The target is an ArsR family transcriptional regulator from Coprothermobacter. The site is a stretch of helical surface together with the neighboring strands and loops, rich in arginine and lysine. The binder is an antibody Fv.

Target sequence: MSDYSNEQLLKDEMLVCNLADFFDIFGDTSRIKILLALHDKSLPVSSIAELTGLSASAVSHHLSLLRGRRVVKVERKGKYRVYELDDDHVSSVLKMAISHIQEVK

Starting Fv: VH: QVQLVQSGAEVKKPGASVKVSCKASGYTFTYHIMHWVRQAPGQGLEWMGTIEPYFGYPNYAQKFQGRVSMTRDTSTSTVYMELSSLRYEDTAVYYCAREMEPPPDNPDLAVDFILAYWGQGTLVTVSS VL: QSVLTQPASVSGSPGQSITISCTGTSSDVGNFNSVSWYQQHPGKAPKLMIYEVDERASGVSSRFSGSKSGNTASLTISGLQAEDEADYYCFSYLSNYIYVFGGGTKLTVL

Here is the predicted structure of the unmutated complex.
């Protein structure tokens, strides 16, 4: 977390917009499944599709936008790509959200 | 059929800005990252950056940071590249290019950042 | 340095085979099958010919082939034809979303 004061954060229009856009990533069931599948793993499209029950085409679509948004990163294994979460922050957001949802139960 | 149709040629003075458009058709616009590449007269190809069209999130080559803005309009399936503080050396043909889709029989093949579809190019001339 | 090095020009006669090289480092060519090749005729947009070192793009003649050895990728054109006269660029993904084109090679068909 930044050392910024709340007043400084509110004045940073670009940050606030980017933060809202970041949370929109989690507003899609297919993207949540993909992000959960990649938790502590590096996986190719076909493995993600198998784990999530999504088609390879749908997985590729979501990974393209996640890569463009720098939420996932790609590593190359020969001719093939494997995907992983770009850092631990995505996993932490999911964990906190899951904990909250399970408390309301 | 994938088509990328760019805006027409432009003549600008040093210090001005130019905004080039690239209208996409024949595919689901928000599904594929768009690249911008330029080519100065008699020179090679130079990668400028990308726009992720679903969220509108750009990534720029460091050389262009601070001078370039890449945006999109999902209602018209159009991406834009705006270059400001133009210099004579910015005279070039500017291309949009879309990433390749994986072959149906090999979805794990690395095809992202493979530039399979290109616009016709837009000549931007910077002169006094 | 992540510049991909290509010869400035190559030439051949109709019917011959020619090879265009693209030399990089172990991080851009040697360790990754990420090299792609583009053909560009004068006044036209580039056209994808070969991707991932040796995969032919759809509709590209089997006369075009790609290979890699060490830190050098190669584009080979067999049965050279007049319409093959063009500029050829290699392109590679490096790391952390860094992309680089080679300097380009002008092929002349004599």
């Amino acid at each position: 977390m930044s050392d910024y004061s709340n007043e400084q954060l509110l004045k940073d229009e670009m940050l606030v917009c980017n933060l809202a856009d970041f949370f929109d990533i989690f507003g899609d069931t297919s993207r949540i499944k993909i992000l959960l599948a990649l938790h502590d793993k590096s996986l190719p499209v076909s493995s993600i599709a198998e784990l999530t029950g999504l088609s390879a085409s749908a997985v590729s679509h979501h990974l393209s936008l996640l890569r463009g948004r720098r939420v996932v990163k790609v590593e190359r294994k020969g001719k093939y790509r494997v995907y992983e979460l770009d850092d631990d922050h995505v996993s932490s957001v999911l964990k906190m959200a899951i904990s909250h949802i399970q408390e309301v139960k | 059929q994938v088509q990328l149709v760019q805006s027409g040629a432009e003549v600008k003075k040093p210090g001005a800005s130019v905004k080039v458009s690239c209208k996409a058709s024949g595919y689901t616009f928000t599904y594929h990252i768009m690249h911008w590449v330029r080519q100065a007269p008699g020179q090679g190809l130079e990668w400028m950056g990308t726009i992720e069209p679903y969220f509108g999130y750009p990534n720029y080559a460091q050389k262009f940071q601070g001078r370039v803005s890449m945006t999109r309009d999902t209602s018209t399936s159009t991406v834009y590249m705006e270059l400001s503080s133009l210099r004579y050396e910015d005279t070039a043909v500017y291309y949009c290019a879309r990433e390749m889709e994986p072959p149906p029989d090999n979805p794990d093949l690395a095809v992202d950042f493979i530039l399979a579809y290109w616009g016709q190019g837009t000549l931007v001339t910077v002169s006094s | 340095q992540s510049v991909l090095t290509q010869p400035a020009s190559v030439s051949g006669s109709p019917g011959q085979s020619i090879t265009i090289s693209c030399t990089g480092t172990s991080s851009d060519v040697g360790n990754f099958n990420s090299v792609s090749w583009y053909q560009q005729h004068p006044g036209k947009a580039p056209k994808l010919m070969i991707y991932e070192v040796d995969e032919r793009a759809s509709g590209v003649s089997s006369r075009f082939s790609g290979s890699k050895s060490g830190n050098t990728a190669s584009l080979t054109i067999s049965g050279l034809q007049a319409e093959d006269e063009a500029d050829y660029y290699c392109f590679s993904y490096l790391s952390n979303y860094i992309y680089v084109f080679g300097g380009g090679t002008k092929l002349t068909v004599l």

All structures and binding effects described here are computed, and none is measured. Numbering is sequential along each chain and follows no antibody scheme. Antibody residues carry the prefix VH or VL, and unprefixed residues belong to the target. Each variant is made from, and compared with, the best design so far, called the parent.

In the starting model, CDR-H2 lies against the helical surface around L65 and R69. CDR-H3 reaches across to S46 and R81, and acidic residues of CDR-L2 pair with R76 and K79.

In the presence of VH N59V, predicted binding appears diminished. The parent's asparagine, in CDR-H2, hydrogen bonds to R70 and the backbone of G68. A valine side chain can do neither, which probably explains the loss, although the variant cannot be placed reliably on the target.

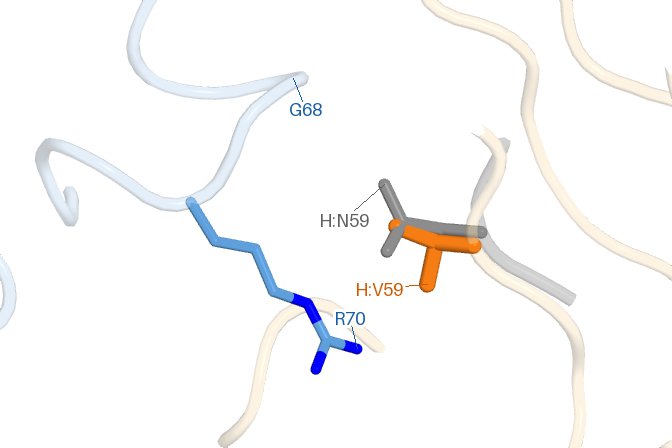
VH N59V near G68 and R70, with the old side chain in gray, the new one in orange and target residues in blue. Throughout, dashed lines are the polar contacts of just the one model drawn; only those that persist from model to model count as bonds in the text.

For VH Y57F with VH P107I, the predicted direction of binding is about level. In CDR-H2, phenylalanine rests against R69 as tyrosine does, suggesting that the hydroxyl is dispensable. In CDR-H3, isoleucine keeps the proline's contact with A56 and also reaches V45, while VL N96 meets K73. The added contact brings no clear gain, and the parent stays.

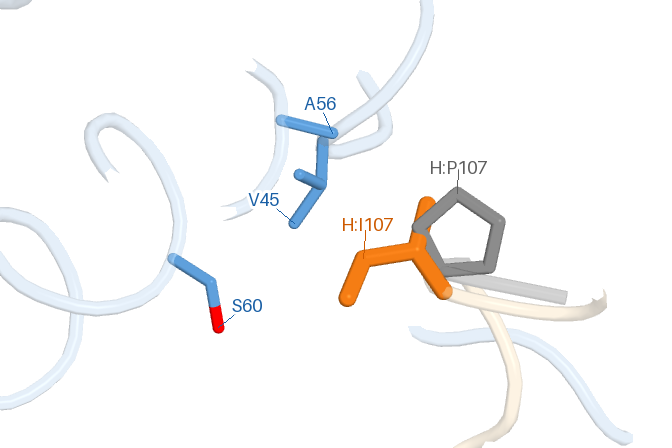
VH P107I with V45, A56 and S60.

The variant combining VH I33A, VH F55V, VH L109W and VH D112K is predicted to bind far more loosely. No dependable pose emerges. In the parent, VH I33 grazes the site, VH F55 covers a patch around L65, VH L109 lies against K79, and VH D112 forms salt bridges with R67, R76 and R81. Placing lysine among those arginines is a likely source of repulsion, but its effect cannot be separated from the changes in bulk elsewhere.

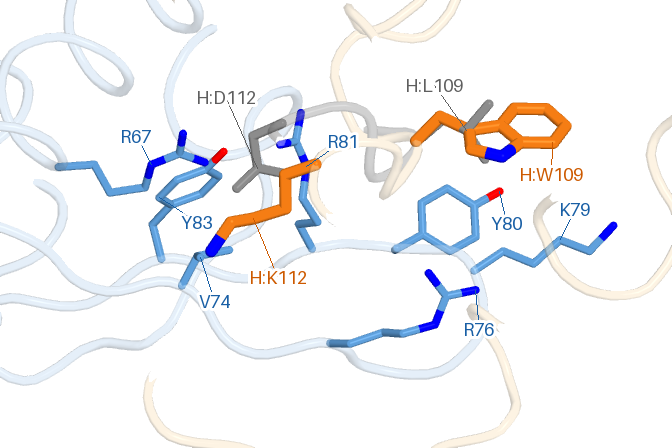
VH D112K and VH L109W with target residues including R67, R76, K79 and R81.

Modeled next is VH V111T with VL N31D, which appears to leave binding about unaffected. Threonine gives up the valine's faint contact with R81. The aspartate in CDR-L1 touches R76, where asparagine has no persistent partner, but forms no salt bridge. VH F113 also meets R81, and VL N33 hydrogen bonds to the backbone of G78. Neither replacement is kept.

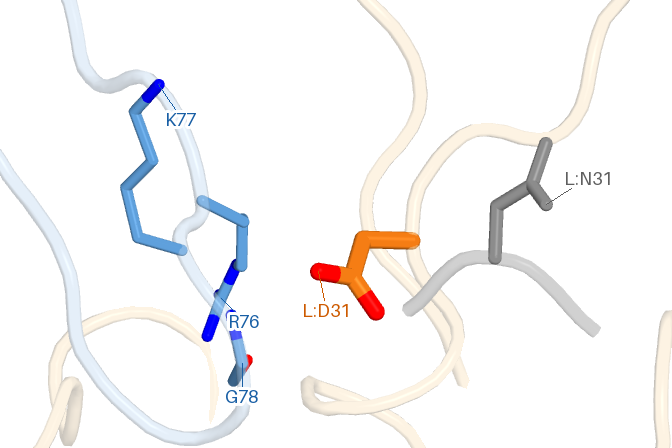
VL N31D with R76, K77 and G78.

With VH E52S, predicted binding appears weaker. The glutamate in CDR-H2 fits against L65 and G68, so it seems to serve by filling space. Serine is probably too short to do the same, though the variant's placement is too uncertain to confirm this.

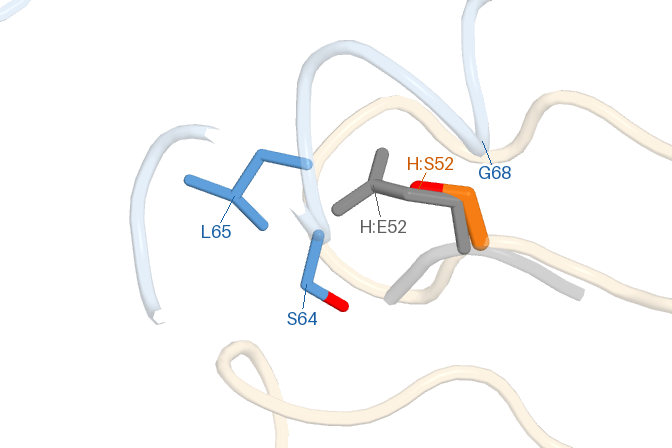
VH E52S with S64, L65 and G68.

For VH F55D with VL N33T, the predicted trend is downward. The phenylalanine ring contacts D24, I25, L65 and R69, whereas aspartate only brushes R70 in a shifted pose. VH E52 leaves L65 and G68 to pair with R67, and VH Y57 leaves R69. The VL threonine loses the asparagine's light contact with R76 and G78. A small anion seems ill suited to a partly hydrophobic patch beside D24, but the two replacements are not tested apart.

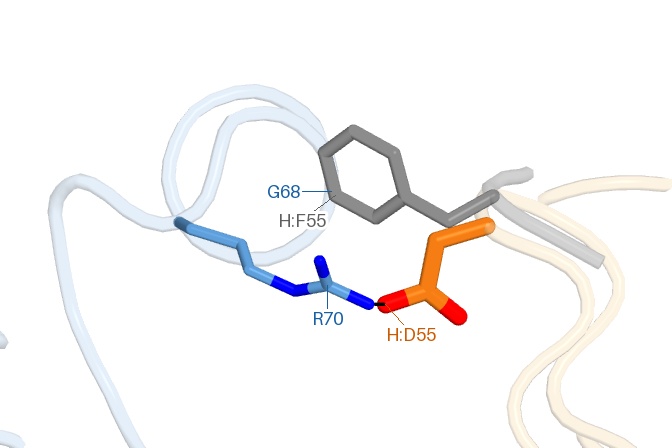
VH F55D with G68 and R70, the old binder laid onto the new pose.

The variant VH P102Q is expected to bind much more loosely than the parent. This CDR-H3 proline makes only marginal contact with S60 and R81, so contacts do not explain the result, and the variant has no reliable pose. Proline restricts the backbone and may hold the long loop in shape.

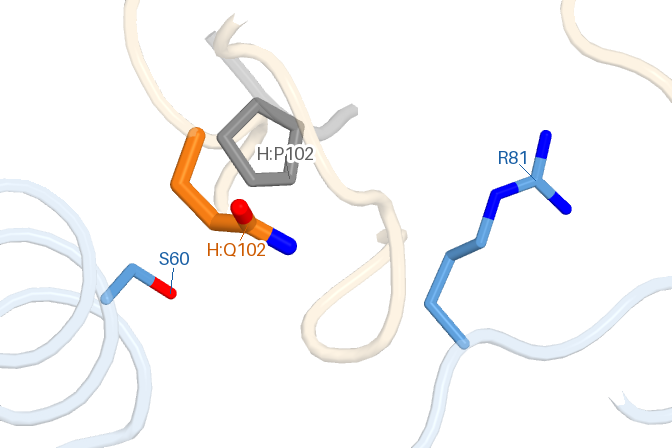
VH P102Q with S60 and R81.

The model now carries VH F55H, which appears to enhance binding. Histidine keeps the phenylalanine's contacts with L65 and R69, gives up I25, reaches D21 and hydrogen bonds to D24. The patch has both hydrophobic and acidic parts, and a flat ring able to donate a hydrogen bond plausibly suits both, as valine and aspartate would not. This variant becomes the parent.

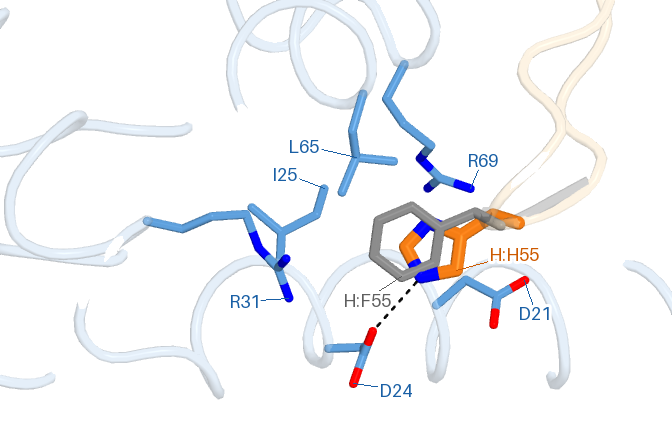
VH F55H with target residues including D21, D24, L65 and R69.

In the presence of VH D108N, predicted binding appears essentially unchanged. Like aspartate, asparagine hydrogen bonds to the S46 side chain and the backbones of V45 and S46, and its main chain still pairs with that of R81. Shape and hydrogen bonding therefore seem to matter more than charge at this CDR-H3 position. The parent is retained.

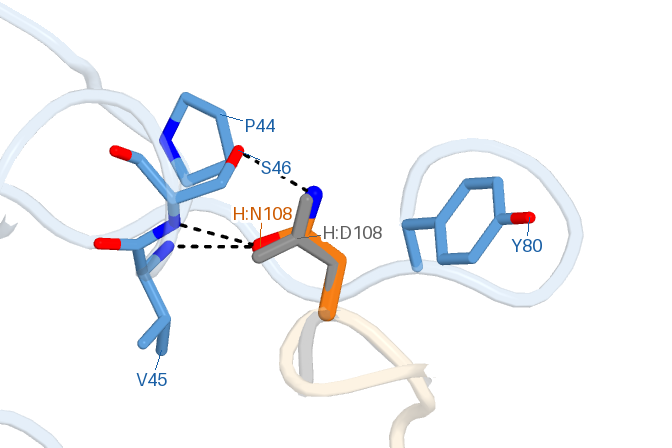
VH D108N with P44, V45, S46 and Y80.

For VH Y57P, the predicted direction is sharply downward. The contact with R69 disappears and the pose shifts, taking VH E52 away from L65 and G68 and VH H55 away from D21. New salt bridges to R67 and R81 do not compensate. Since phenylalanine is tolerated here, the likely causes are loss of the aromatic ring and distortion of CDR-H2 by proline.

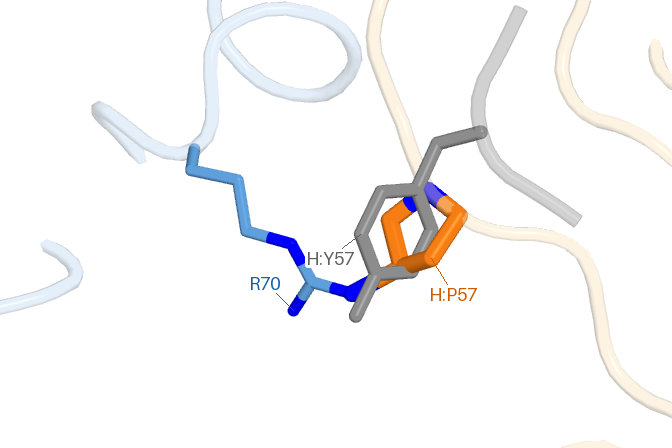
VH Y57P with R70, the old binder laid onto the new pose.

The variant combining VH D108N, VH A110L, VH V111T and VL G30R is predicted to bind more tightly. VH N108 preserves the aspartate's hydrogen bonds. VH L110 trades the alanine's contact with Y80 and backbone bond to K79 for contact with R76 and R81, whose long side chains offer a leucine some nonpolar surface. VH T111 still only skims R81, VL R30 has no lasting partner, and VL N33 gains a backbone hydrogen bond with R76. The leucine is a plausible contributor but is not isolated. All four replacements pass into the new parent.

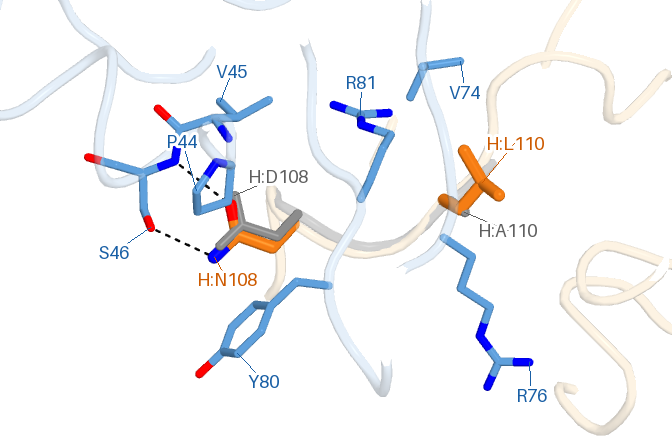
VH D108N and VH A110L with target residues including V45, S46, R76 and R81.

Modeling VH H32F with VL Y93D suggests enhanced binding. In CDR-H1, phenylalanine touches H61 and S64 as lightly as histidine does. In CDR-L3, aspartate loses the tyrosine's slight contact with V74 and R76. Elsewhere, VH D112 gains contact with Y83, VH F113 leaves R67 and V74, and VL K68 approaches the like-charged R76. These contacts offer no clear explanation for the gain. Both replacements are carried forward.

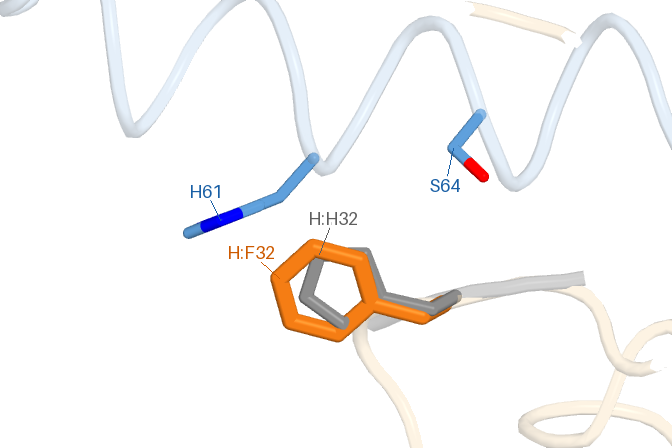
VH H32F with H61 and S64.

With VH L110F, VH D112N, VL E52I and VL Y97H together, predicted binding appears diminished. VH F110 spreads beyond R81 to V74, E75, R76 and Y80. However, VH N112 loses the salt bridge to R67, and VL I52 loses the one to R76. VL H97 keeps the tyrosine's hydrogen bond to D86 but not those to the backbones of R70 and V72. Broader packing may fail to repay the lost charge pairs, though no single replacement can be blamed.

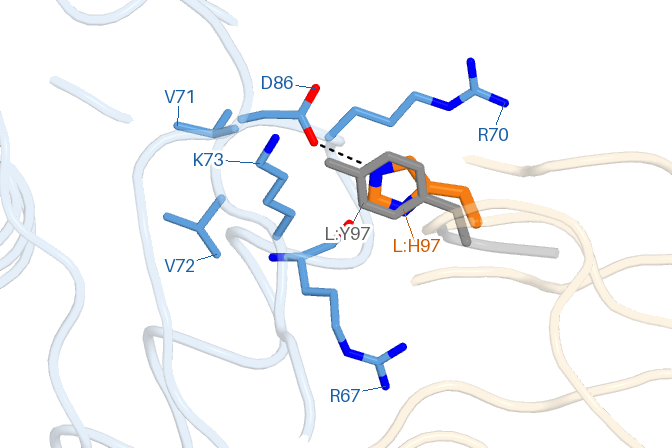
VL Y97H with target residues including R67, R70, V72 and D86.

For VH N108L, the computed trend in binding is downward. Leucine still touches Y80, but the hydrogen bonds to V45, S46 and R81 vanish, and neighboring VH P107 leaves A56. Aspartate and asparagine behave alike here while the similarly sized leucine does worse, suggesting that a polar side chain anchors this part of the loop.

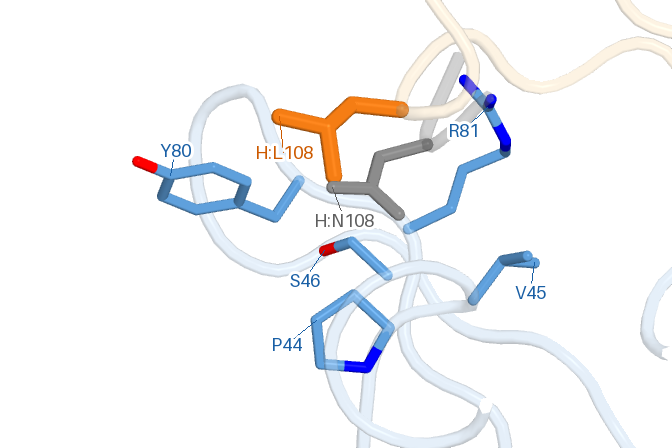
VH N108L with P44, V45, S46, Y80 and R81.

The variant with VH F32Y, VH N59V, VH L110H and VL N33L is predicted to bind far more loosely. VH Y32 remains peripheral, and VH H110 contacts R81 as leucine does. VH V59 touches R70 but lacks the asparagine's hydrogen bonds, while VL L33 loses both E75 and the backbone of R76. VH D112 also loses its packing against Y83. VH N59V is unfavorable alone and probably contributes, but the share of the others is unknown.

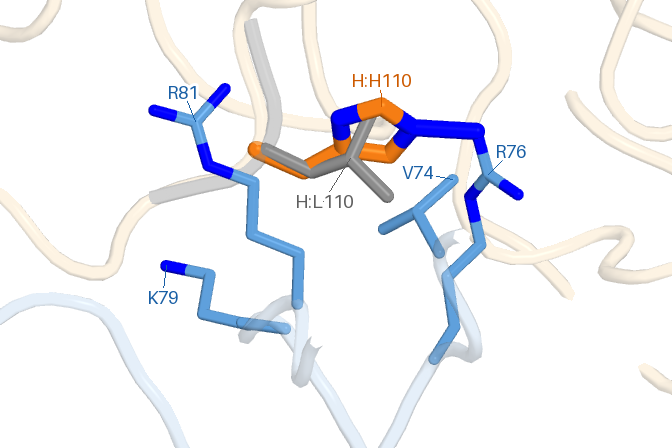
VH L110H with V74, R76, K79 and R81.

Modeled in this case is VH E101D with VH N108L, which appears to impair binding severely. The variant has no trustworthy pose. The parent's glutamate only grazes S57 and H61, while its asparagine holds the hydrogen bonds around S46. The loss exceeds that predicted for VH N108L alone, so shortening VH E101 may further disturb CDR-H3.

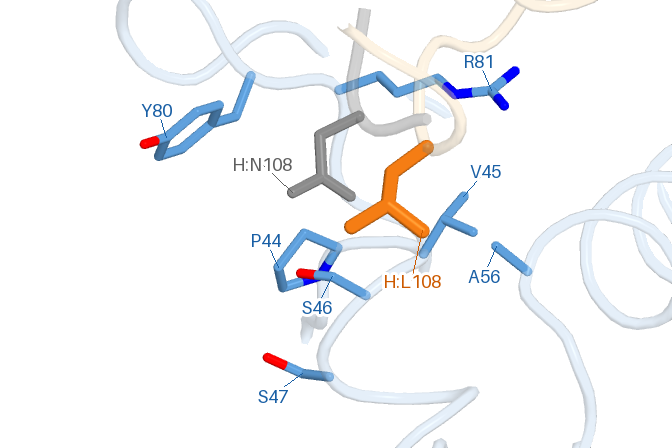
VH N108L with target residues including V45, S46, Y80 and R81, the variant laid onto the earlier design's pose.

In the presence of VL Y99F, predicted binding appears reduced. The tyrosine in CDR-L3 hydrogen bonds to R67, and phenylalanine, lacking the hydroxyl, has no stable target contact. Nearby, VL Y97 loses its contact with R67 and its bond to the R70 backbone, while VH F113 moves against R67 and V74. The hydroxyl seems to help organize the residues around this arginine.

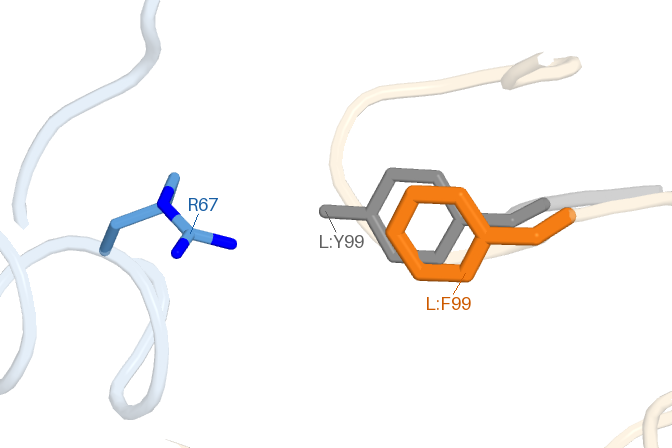
VL Y99F with R67.

The best design overall carries VH H32F, VH F55H, VH D108N, VH A110L, VH V111T, VL G30R and VL Y93D. It is predicted to bind far better than the starting Fv, and its interface is modeled with confidence.

Final Fv: VH: QVQLVQSGAEVKKPGASVKVSCKASGYTFTYFIMHWVRQAPGQGLEWMGTIEPYHGYPNYAQKFQGRVSMTRDTSTSTVYMELSSLRYEDTAVYYCAREMEPPPDNPNLLTDFILAYWGQGTLVTVSS VL: QSVLTQPASVSGSPGQSITISCTGTSSDVRNFNSVSWYQQHPGKAPKLMIYEVDERASGVSSRFSGSKSGNTASLTISGLQAEDEADYYCFSDLSNYIYVFGGGTKLTVL

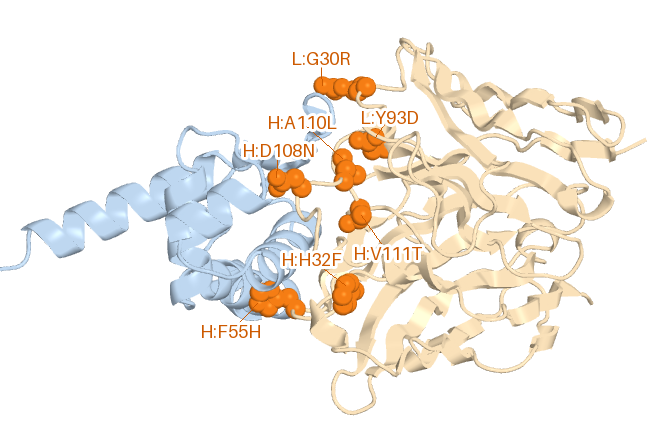
The final complex, with the target in pale blue, the binder in pale orange and the side chains that differ from the start as orange spheres.

On the helical side of this target, the predictions favor a ring that can bond to D24 at VH 55, an aromatic against R69 at VH 57, glutamate over serine at VH 52, and asparagine at VH 59 for G68 and R70. In CDR-H3 they favor proline at VH 102 and asparagine or aspartate at VH 108 for V45 and S46. Leucine at VH 110, against R81, has support only in combination. Around R67, the favored design uses VH E99, VH D112 and the hydroxyl of VL Y99, with VL Y97 alongside and the acidic CDR-L2 meeting R76 and K79.

The predictions argue against replacing these hydrogen-bonding side chains with nonpolar ones, putting proline at VH 57, or removing it from VH 102. Less certainly, because the evidence comes from combined replacements, they also disfavor a small or acidic residue at VH 55 and the loss of negative charge opposite the target's arginines.